Side-chain substitutions in a nanobody against a bacterial MPN domain

The target, from an MPN domain-containing protein: MRGRMQEHFFALLLDGRHALRGERLVSVGTLGQSLVHPREVFGPAVRESAAAVIVAHNHPSGDPTPSPQDVEVTRRLLEVSHVVGIPLLDHVVTSDDAWVSMRERVPGLEFGGAT

The starting nanobody: QVQLVESGGGLVQAGGSLRLSCAASGRTDRLLTIGWFRQAPGKEREIVGAINIRIGTTYYADSVRGRVTISRDYAQNTVYLQMNSLKPEDTAVYYCAATSRFPFNYENAAGEFDYWGQGTQVTVSS

Predicted complex (target, then binder):
């Protein structure tokens, strides 16, 4: 029996000093499937009075390179972040021993919190 | 309040290995990052590496890359710094530090760490 690989998508809710206020597991999915809806990120952020959010997910493959779907999900989250007024600071893609910051590595995404 | 206690320091021969431990206690539920720093006599404190305990990412300074590994024991709330192929220039006081903040730049991250241990001496003889 082959082992199964699952992506876990998290939201880290931060206060005004970027200190951790709370953590939410947003989804658990199969490879290549997006199960992230902005309400699952920003609903808790609004209820918890978060000043900012960081999201992260893993690639079980071991390659933390953001997929086109990861970029599209991030673009949607950024749109909602602007509407609700809670900056999305980064989307970090991880693997066992590596990670990629989409803020640093993906042009055209306008993350908040730069001061 | 968070308390950090380092252990595992000592005298070791060049080429040897040593494992440092950082035990965290108190209000640890909000911690996001644990880092290892060191300070040799007459030098500025420098980062050795760090682990984000929520996401699992790690960072290693160039001076130690390939020779150190940071890991975590979730059951004991302990972070380890495994150091191999030790050199006399690794002689320093090693500090564990912790923060609830997300550090965007590890090169300047010392100011982001709110909690510090007392340090443990590592001496590497030739």
């Amino acid at each position: 029996m082959r082992g199964r690989m699952q992506e876990h998508f998290f939201a880290l809710l931060l206060d005004g000093r970027h200190a951790l206020r709370g953590e939410r597991l947003v989804s658990v999915g199969t490879l290549g499937q997006s199960l992230v809806h902005p309400r699952e990120v920003f609903g808790p952020a609004v209820r918890e009075s978060a000043a900012a959010v960081i999201v992260a997910h893993n690639h079980p493959s071991g390659d933390p390179t953001p997929s086109p779907q990861d970029v599209e999900v991030t673009r949607r989250l950024l749109e909602v972040s602007h509407v609700v007024g809670i900056p999305l600071l980064d989307h970090v893609v991880t693997s066992d021993d590596a990670w990629v910051s989409m803020r640093e590595r993906v042009p055209g995404l306008e993350f908040g919190g730069a001061t | 309040q968070v308390q950090l206690v380092e252990s595992g320091g000592g005298l070791v021969q060049a080429g040897g290995s040593l494992r440092l431990s950082c035990a965290a206690s108190g209000r640890t539920d909000r911690l996001l990052t644990i880092g290892w720093f060191r300070q040799a006599p007459g030098k500025e404190r420098e980062i050795v590496g760090a682990i984000n305990i929520r996401i699992g990412t790690t960072y290693y300074a160039d001076s130690v890359r390939g020779r150190v590994t940071i890991s975590r024991d979730y059951a004991q709330n302990t972070v380890y710094l495994q150091m191999n192929s030790l050199k006399p220039e690794d002689t320093a006081v090693y500090y564990c530090a912790a923060t609830s903040r997300f550090p965007f730049n590890y090169e300047n991250a010392a100011g982001e760490f709110d909690y510090w241990g007392q340090g443990t001496q590592v001496t590497v003889s030739s």

The site combines the target's Arg17–Leu20 loop with strand residues including Leu12, Arg21, Glu23, Ile54 and Trp99. All three nanobody CDR loops reach it. Numbering is sequential along each chain, without an antibody scheme.

Structures and effects on binding are computed by a prediction model, not measured. Each step alters the nanobody and is compared with the baseline, the best design so far.

Problem 1. What does Ser100Glu in CDR3 do?

Solution. Predicted affinity falls, and the baseline stays. Ser100 shares a backbone hydrogen bond with target Leu20, whereas the variant has no reliable placement. A longer, charged side chain may fit poorly beside this close backbone pairing.

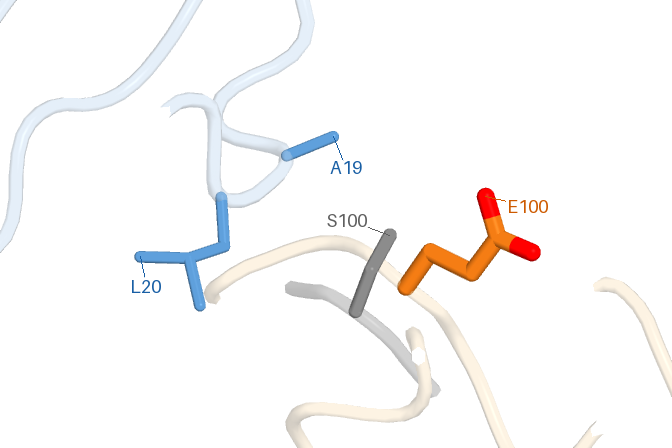
Ser100Glu near target Ala19 and Leu20, with the old side chain gray, the new one orange and target residues blue. Each close-up shows one of several predicted models, with close polar atoms joined by dashes; a bond that most other predictions lack is treated as absent in the text.

Problem 2. How does Arg30Asn in CDR1 fare?

Solution. It is inferior by the score and is dropped. Arg30 lies against target Arg21, and short, polar Asn may offer too little packing surface, though the variant's position is too uncertain to tell.

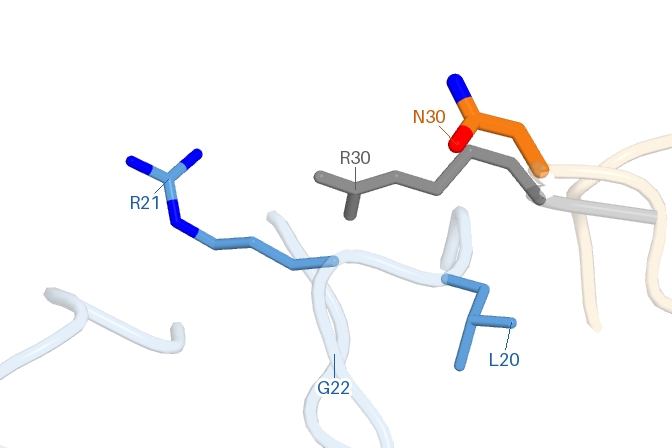
Arg30Asn with target Leu20, Arg21 and Gly22.

Problem 3. What follows from Leu32Ala in CDR1?

Solution. Predicted affinity rises, and Ala32 enters the baseline. Leu32 rests on target Leu20, which Ala only grazes. Nanobody Phe102 gains packing against target Leu12, Leu14 and Leu20, while Ile55 loses Leu12 and Ala56. The smaller side chain may let the aromatic ring settle among the leucines.

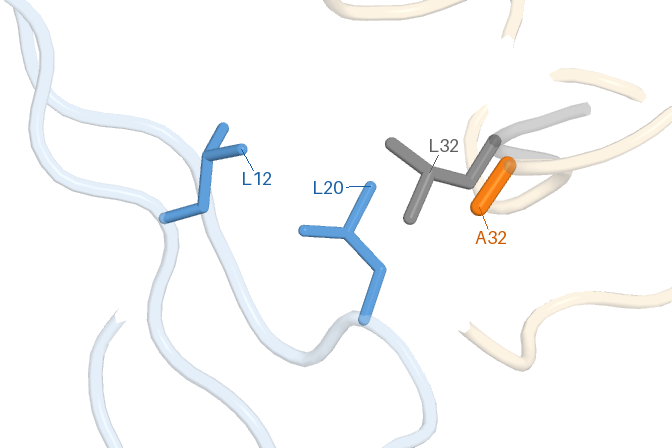
Leu32Ala with target Leu12 and Leu20.

Problem 4. What about Arg54Ser + Ile55Pro in CDR2 + Arg101Tyr in CDR3?

Solution. The variant is far less likely to bind, by the model, and is discarded. In the baseline, Arg54 touches target Leu20 and forms a salt bridge with Glu23, Ile55 meets Val92, and Arg101 lies along Arg17 and Ala19. No dependable arrangement emerges for the variant. Ser cannot keep the salt bridge and Pro constrains the backbone, but the blame cannot be divided.

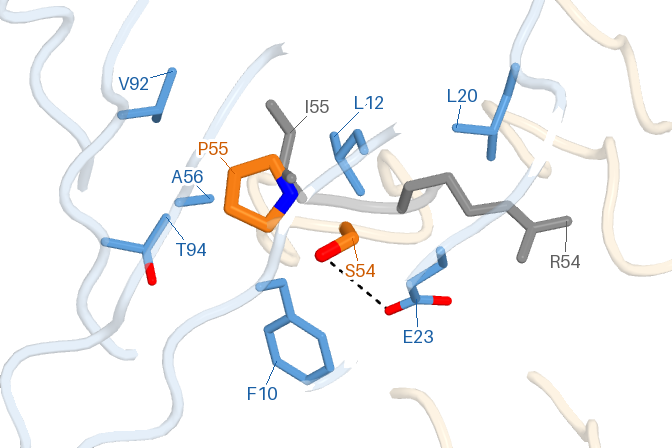
Arg54Ser and Ile55Pro with target Phe10, Leu12, Leu20, Glu23, Ala56, Val92 and Thr94.

Problem 5. How does Arg30Lys + Arg101Asp + Phe102Val compare?

Solution. Predicted affinity falls sharply, so the baseline holds. Arg30 only brushes the target, Arg101 sits near the like-charged target Arg17, and Phe102 covers Leu12, Leu14, Leu20 and Ile54. Asp could relieve the repulsion, but Val would fill much less of that hydrophobic patch. With no trustworthy complex, the cause stays open.

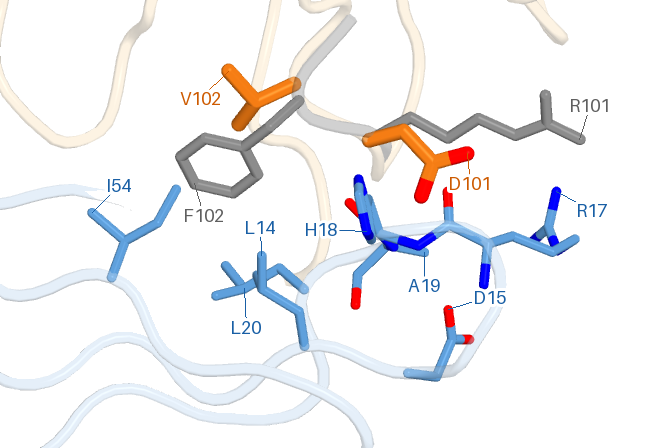
Arg101Asp and Phe102Val laid onto the earlier design's pose, with target Leu14, Arg17, His18, Leu20 and Ile54.

Problem 6. What comes of Leu31Trp + Thr57Ile + Ser100Phe, one in each CDR?

Solution. Predicted affinity is about level, and the baseline is retained. The nanobody docks differently. Position 31 loses its faint touch on target Leu20, position 57 moves from Trp99 to Leu14 and Ile54, and position 100 trades its Leu20 hydrogen bond for a backbone one to Trp99. This says little about each substitution in the original orientation.

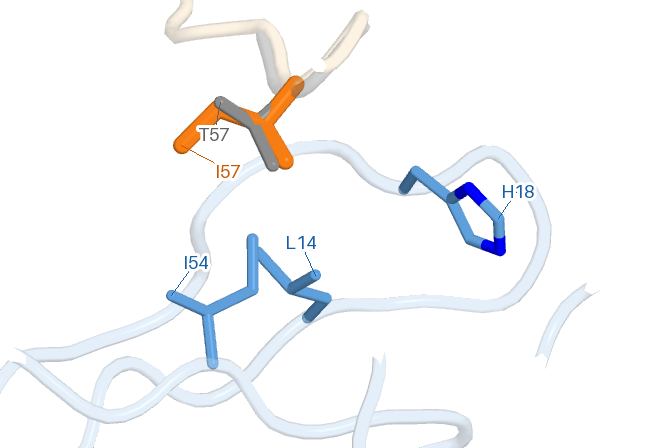
Thr57Ile with target Leu14, His18 and Ile54, the old binder laid onto the new pose.

Problem 7. What is the effect of Phe102Tyr in CDR3?

Solution. It is inferior by the score and is not kept. Tyr preserves the packing on target Leu12, Leu14, Leu20 and Ile54 and the backbone hydrogen bond with His18, so the contacts do not explain the drop.

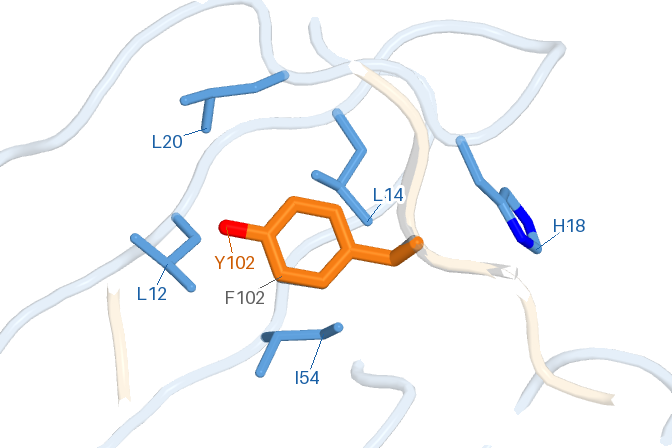
Phe102Tyr with target Leu12, Leu14, His18, Leu20 and Ile54.

Problem 8. What does Thr57Ile in CDR2 do alone?

Solution. Predicted affinity falls steeply, and Thr stays. Thr57 packs against target Trp99, while the Ile variant cannot be placed with confidence. Thr's small size or hydroxyl may matter in this orientation, which fits Ile being tolerated in step 6 with different docking.

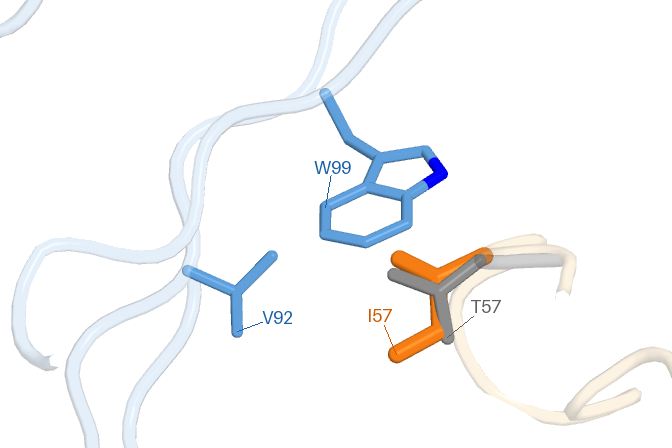
Thr57Ile with target Val92 and Trp99.

Problem 9. How does Arg30Trp in CDR1 fare?

Solution. The variant is more likely to bind, by the model, and Trp30 joins Ala32 in the baseline. Arg30 skims target Leu20 and Arg21, and Trp makes no persistent contact, leaving the gain unexplained. Removing a positive charge near Arg21 seems insufficient, since Asn did that too.

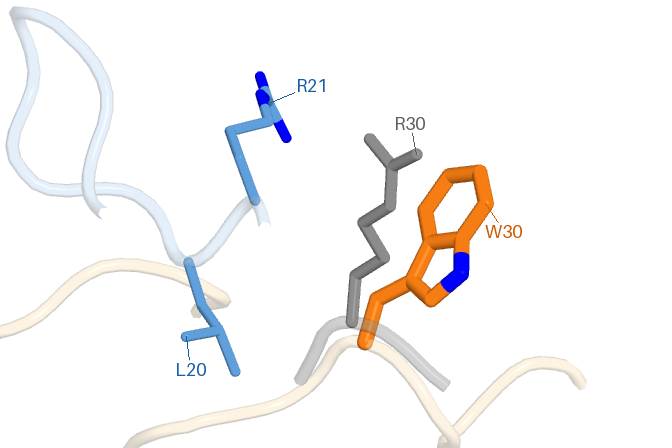
Arg30Trp with target Leu20 and Arg21.

Problem 10. What follows from Thr58Lys in CDR2?

Solution. Predicted affinity falls, and Thr58 remains. Both side chains make only glancing contact with target Trp99. Lys adds length and charge without finding a partner, but the contacts show no clear cause.

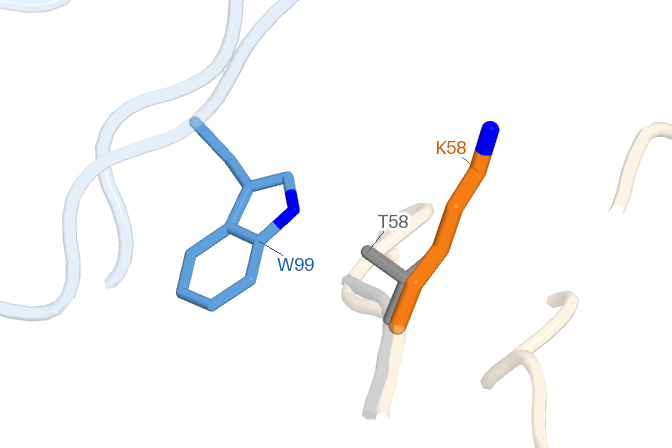
Thr58Lys with target Trp99.

Problem 11. What does Phe102Tyr do with Trp30 present?

Solution. It is far inferior by the score, leaving the baseline unchanged. Again Tyr keeps Phe's hydrophobic contacts and the bond to target His18. Its hydroxyl may be awkward among the leucines in these Ala32 designs, though no lost contact shows this.

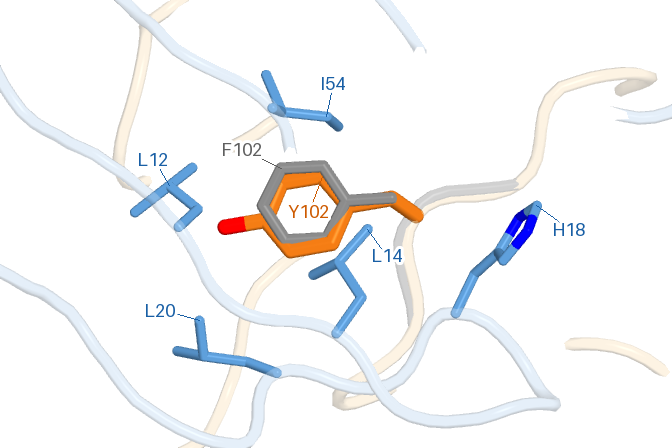
Phe102Tyr with target Leu12, Leu14, His18, Leu20 and Ile54.

Problem 12. What about Ala32Leu in CDR1?

Solution. Predicted affinity falls a long way, so Ala is kept. Ala32 has no lasting target contact, and Leu only brushes Leu12, Leu14, His18 and Leu20. Nanobody Phe102 loses target Leu12 and Leu14, and Arg54 loses Leu20. Together with step 3, this suggests that Leu32 and Phe102 compete for space.

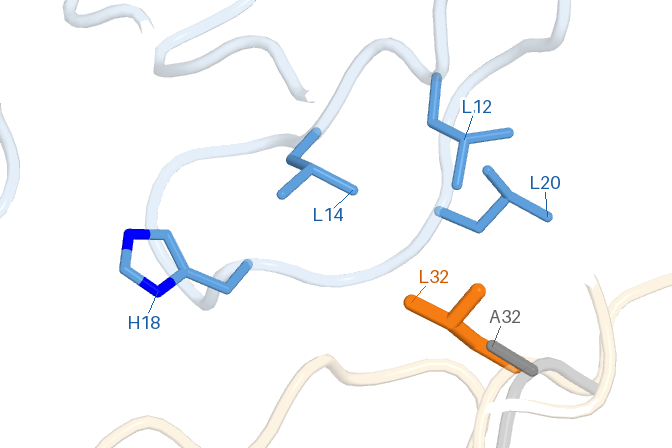
Ala32Leu with target Leu12, Leu14, His18 and Leu20.

Problem 13. How does Thr57Arg in CDR2 + Phe102Trp + Asp114Glu in CDR3 compare?

Solution. It is much less likely to bind, by the model, and is set aside. Arg57 keeps target Trp99 and gains a salt bridge with Glu104, but loses Val92. Trp102 loses Leu20, and position 114 has no stable contact either way. Lost hydrophobic packing may outweigh the new charge pair, though no substitution is isolated.

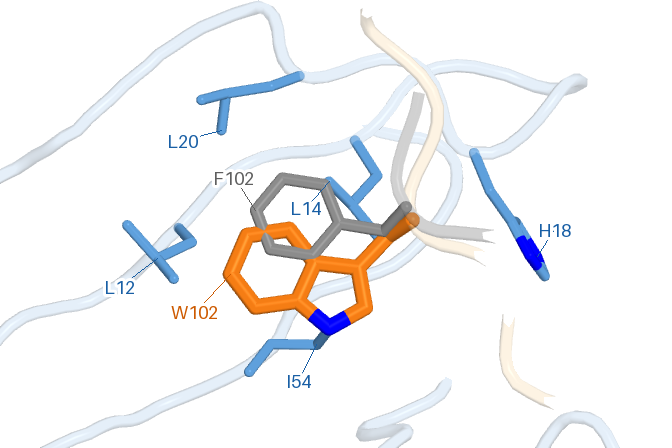
Phe102Trp with target Leu12, Leu14, His18, Leu20 and Ile54.

Problem 14. What comes of Thr57Trp + Thr58Met + Arg101Trp?

Solution. The variant is far inferior by the score, and the baseline stands. Thr57 contacts target Val92 and Trp99, Thr58 grazes Trp99, and Arg101 runs along Arg17, His18 and Ala19. The variant finds no convincing placement. The added hydrophobic bulk may not fit, but which position objects is unknown.

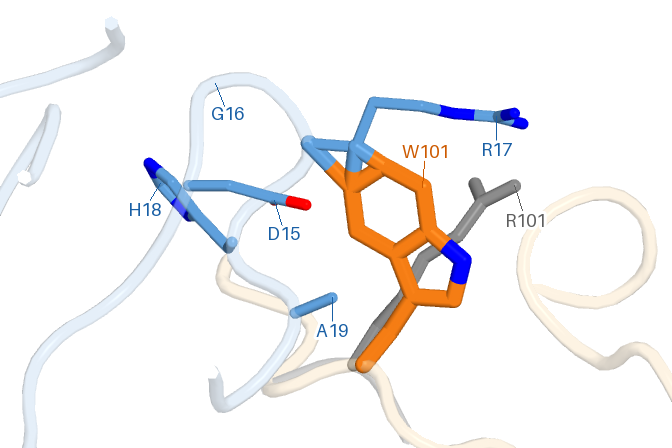
Arg101Trp with target Asp15, Gly16, Arg17, His18 and Ala19.

Problem 15. What is the effect of Ala32Leu + Phe102Tyr + Pro103Leu?

Solution. Predicted affinity rises, and all three are adopted. Leu32 now packs on target Leu20. Tyr102 gives up Leu12 and Leu20 but keeps Leu14, Ile54 and the His18 backbone bond. Nanobody Ile55 regains target Leu12 and Ala56, and Arg101 adds a hydrogen bond to the Arg17 backbone.

Ala32Leu and Phe102Tyr each lowered predicted affinity alone, so context matters. Position 103 has no steady target contact before or after, but replacing Pro may let CDR3 accommodate the pair. No variant separates this from cooperation between Leu32 and Tyr102.

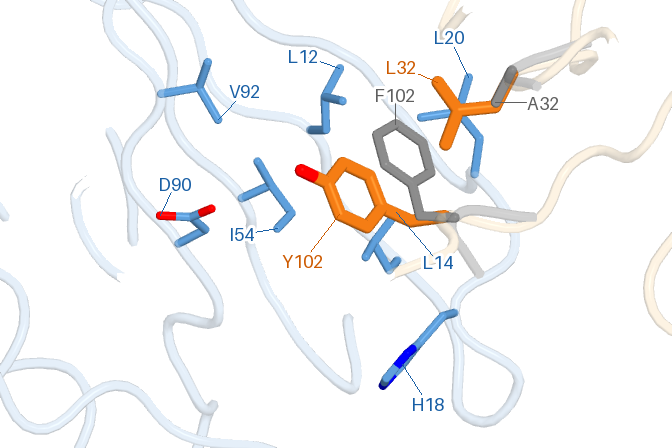
Ala32Leu and Phe102Tyr with target Leu12, Leu14, His18, Leu20, Ile54, Asp90 and Val92.

The best design overall differs from the start by Arg30Trp + Phe102Tyr + Pro103Leu. It is far superior by the score, and its interface is modelled with confidence.

The final sequence: QVQLVESGGGLVQAGGSLRLSCAASGRTDWLLTIGWFRQAPGKEREIVGAINIRIGTTYYADSVRGRVTISRDYAQNTVYLQMNSLKPEDTAVYYCAATSRYLFNYENAAGEFDYWGQGTQVTVSS

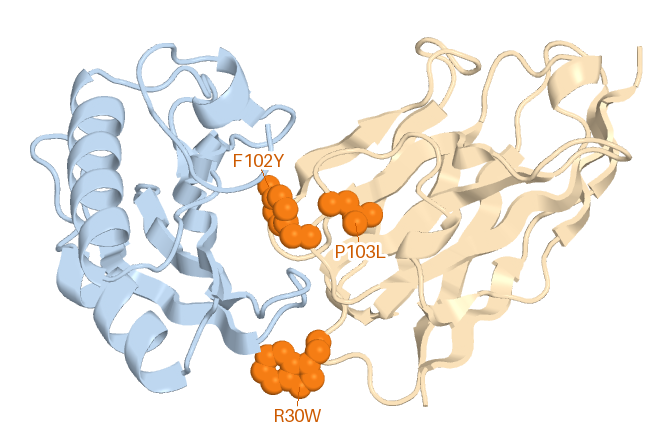
The final complex, with the target pale blue, the binder pale orange and side chains that differ from the start as orange spheres.

The predictions favor a CDR3 that pairs its backbone with target Leu20 and His18 through Ser100 and position 102, with an aromatic ring at 102 on Leu14 and Ile54. Choose that ring together with its neighbours: Phe suits Ala32, while Tyr is favored only with Leu32 + Leu103. In CDR1 they favor Trp30, which finally rests on target Leu20, Arg21 and Gly22, and in CDR2 small Thr57 against Trp99.

The best model also keeps nanobody Arg54 paired with target Glu23, Ile55 on Phe10, Leu12, Ala56 and Val92, Arg101 bonded to the Arg17 backbone, and Phe104 on Leu89 and Arg103, although none was tested alone. The predictions argue against Glu100, Asn30, Lys58, larger residues at 57 in this orientation, and changing 32 or 102 without regard to the other.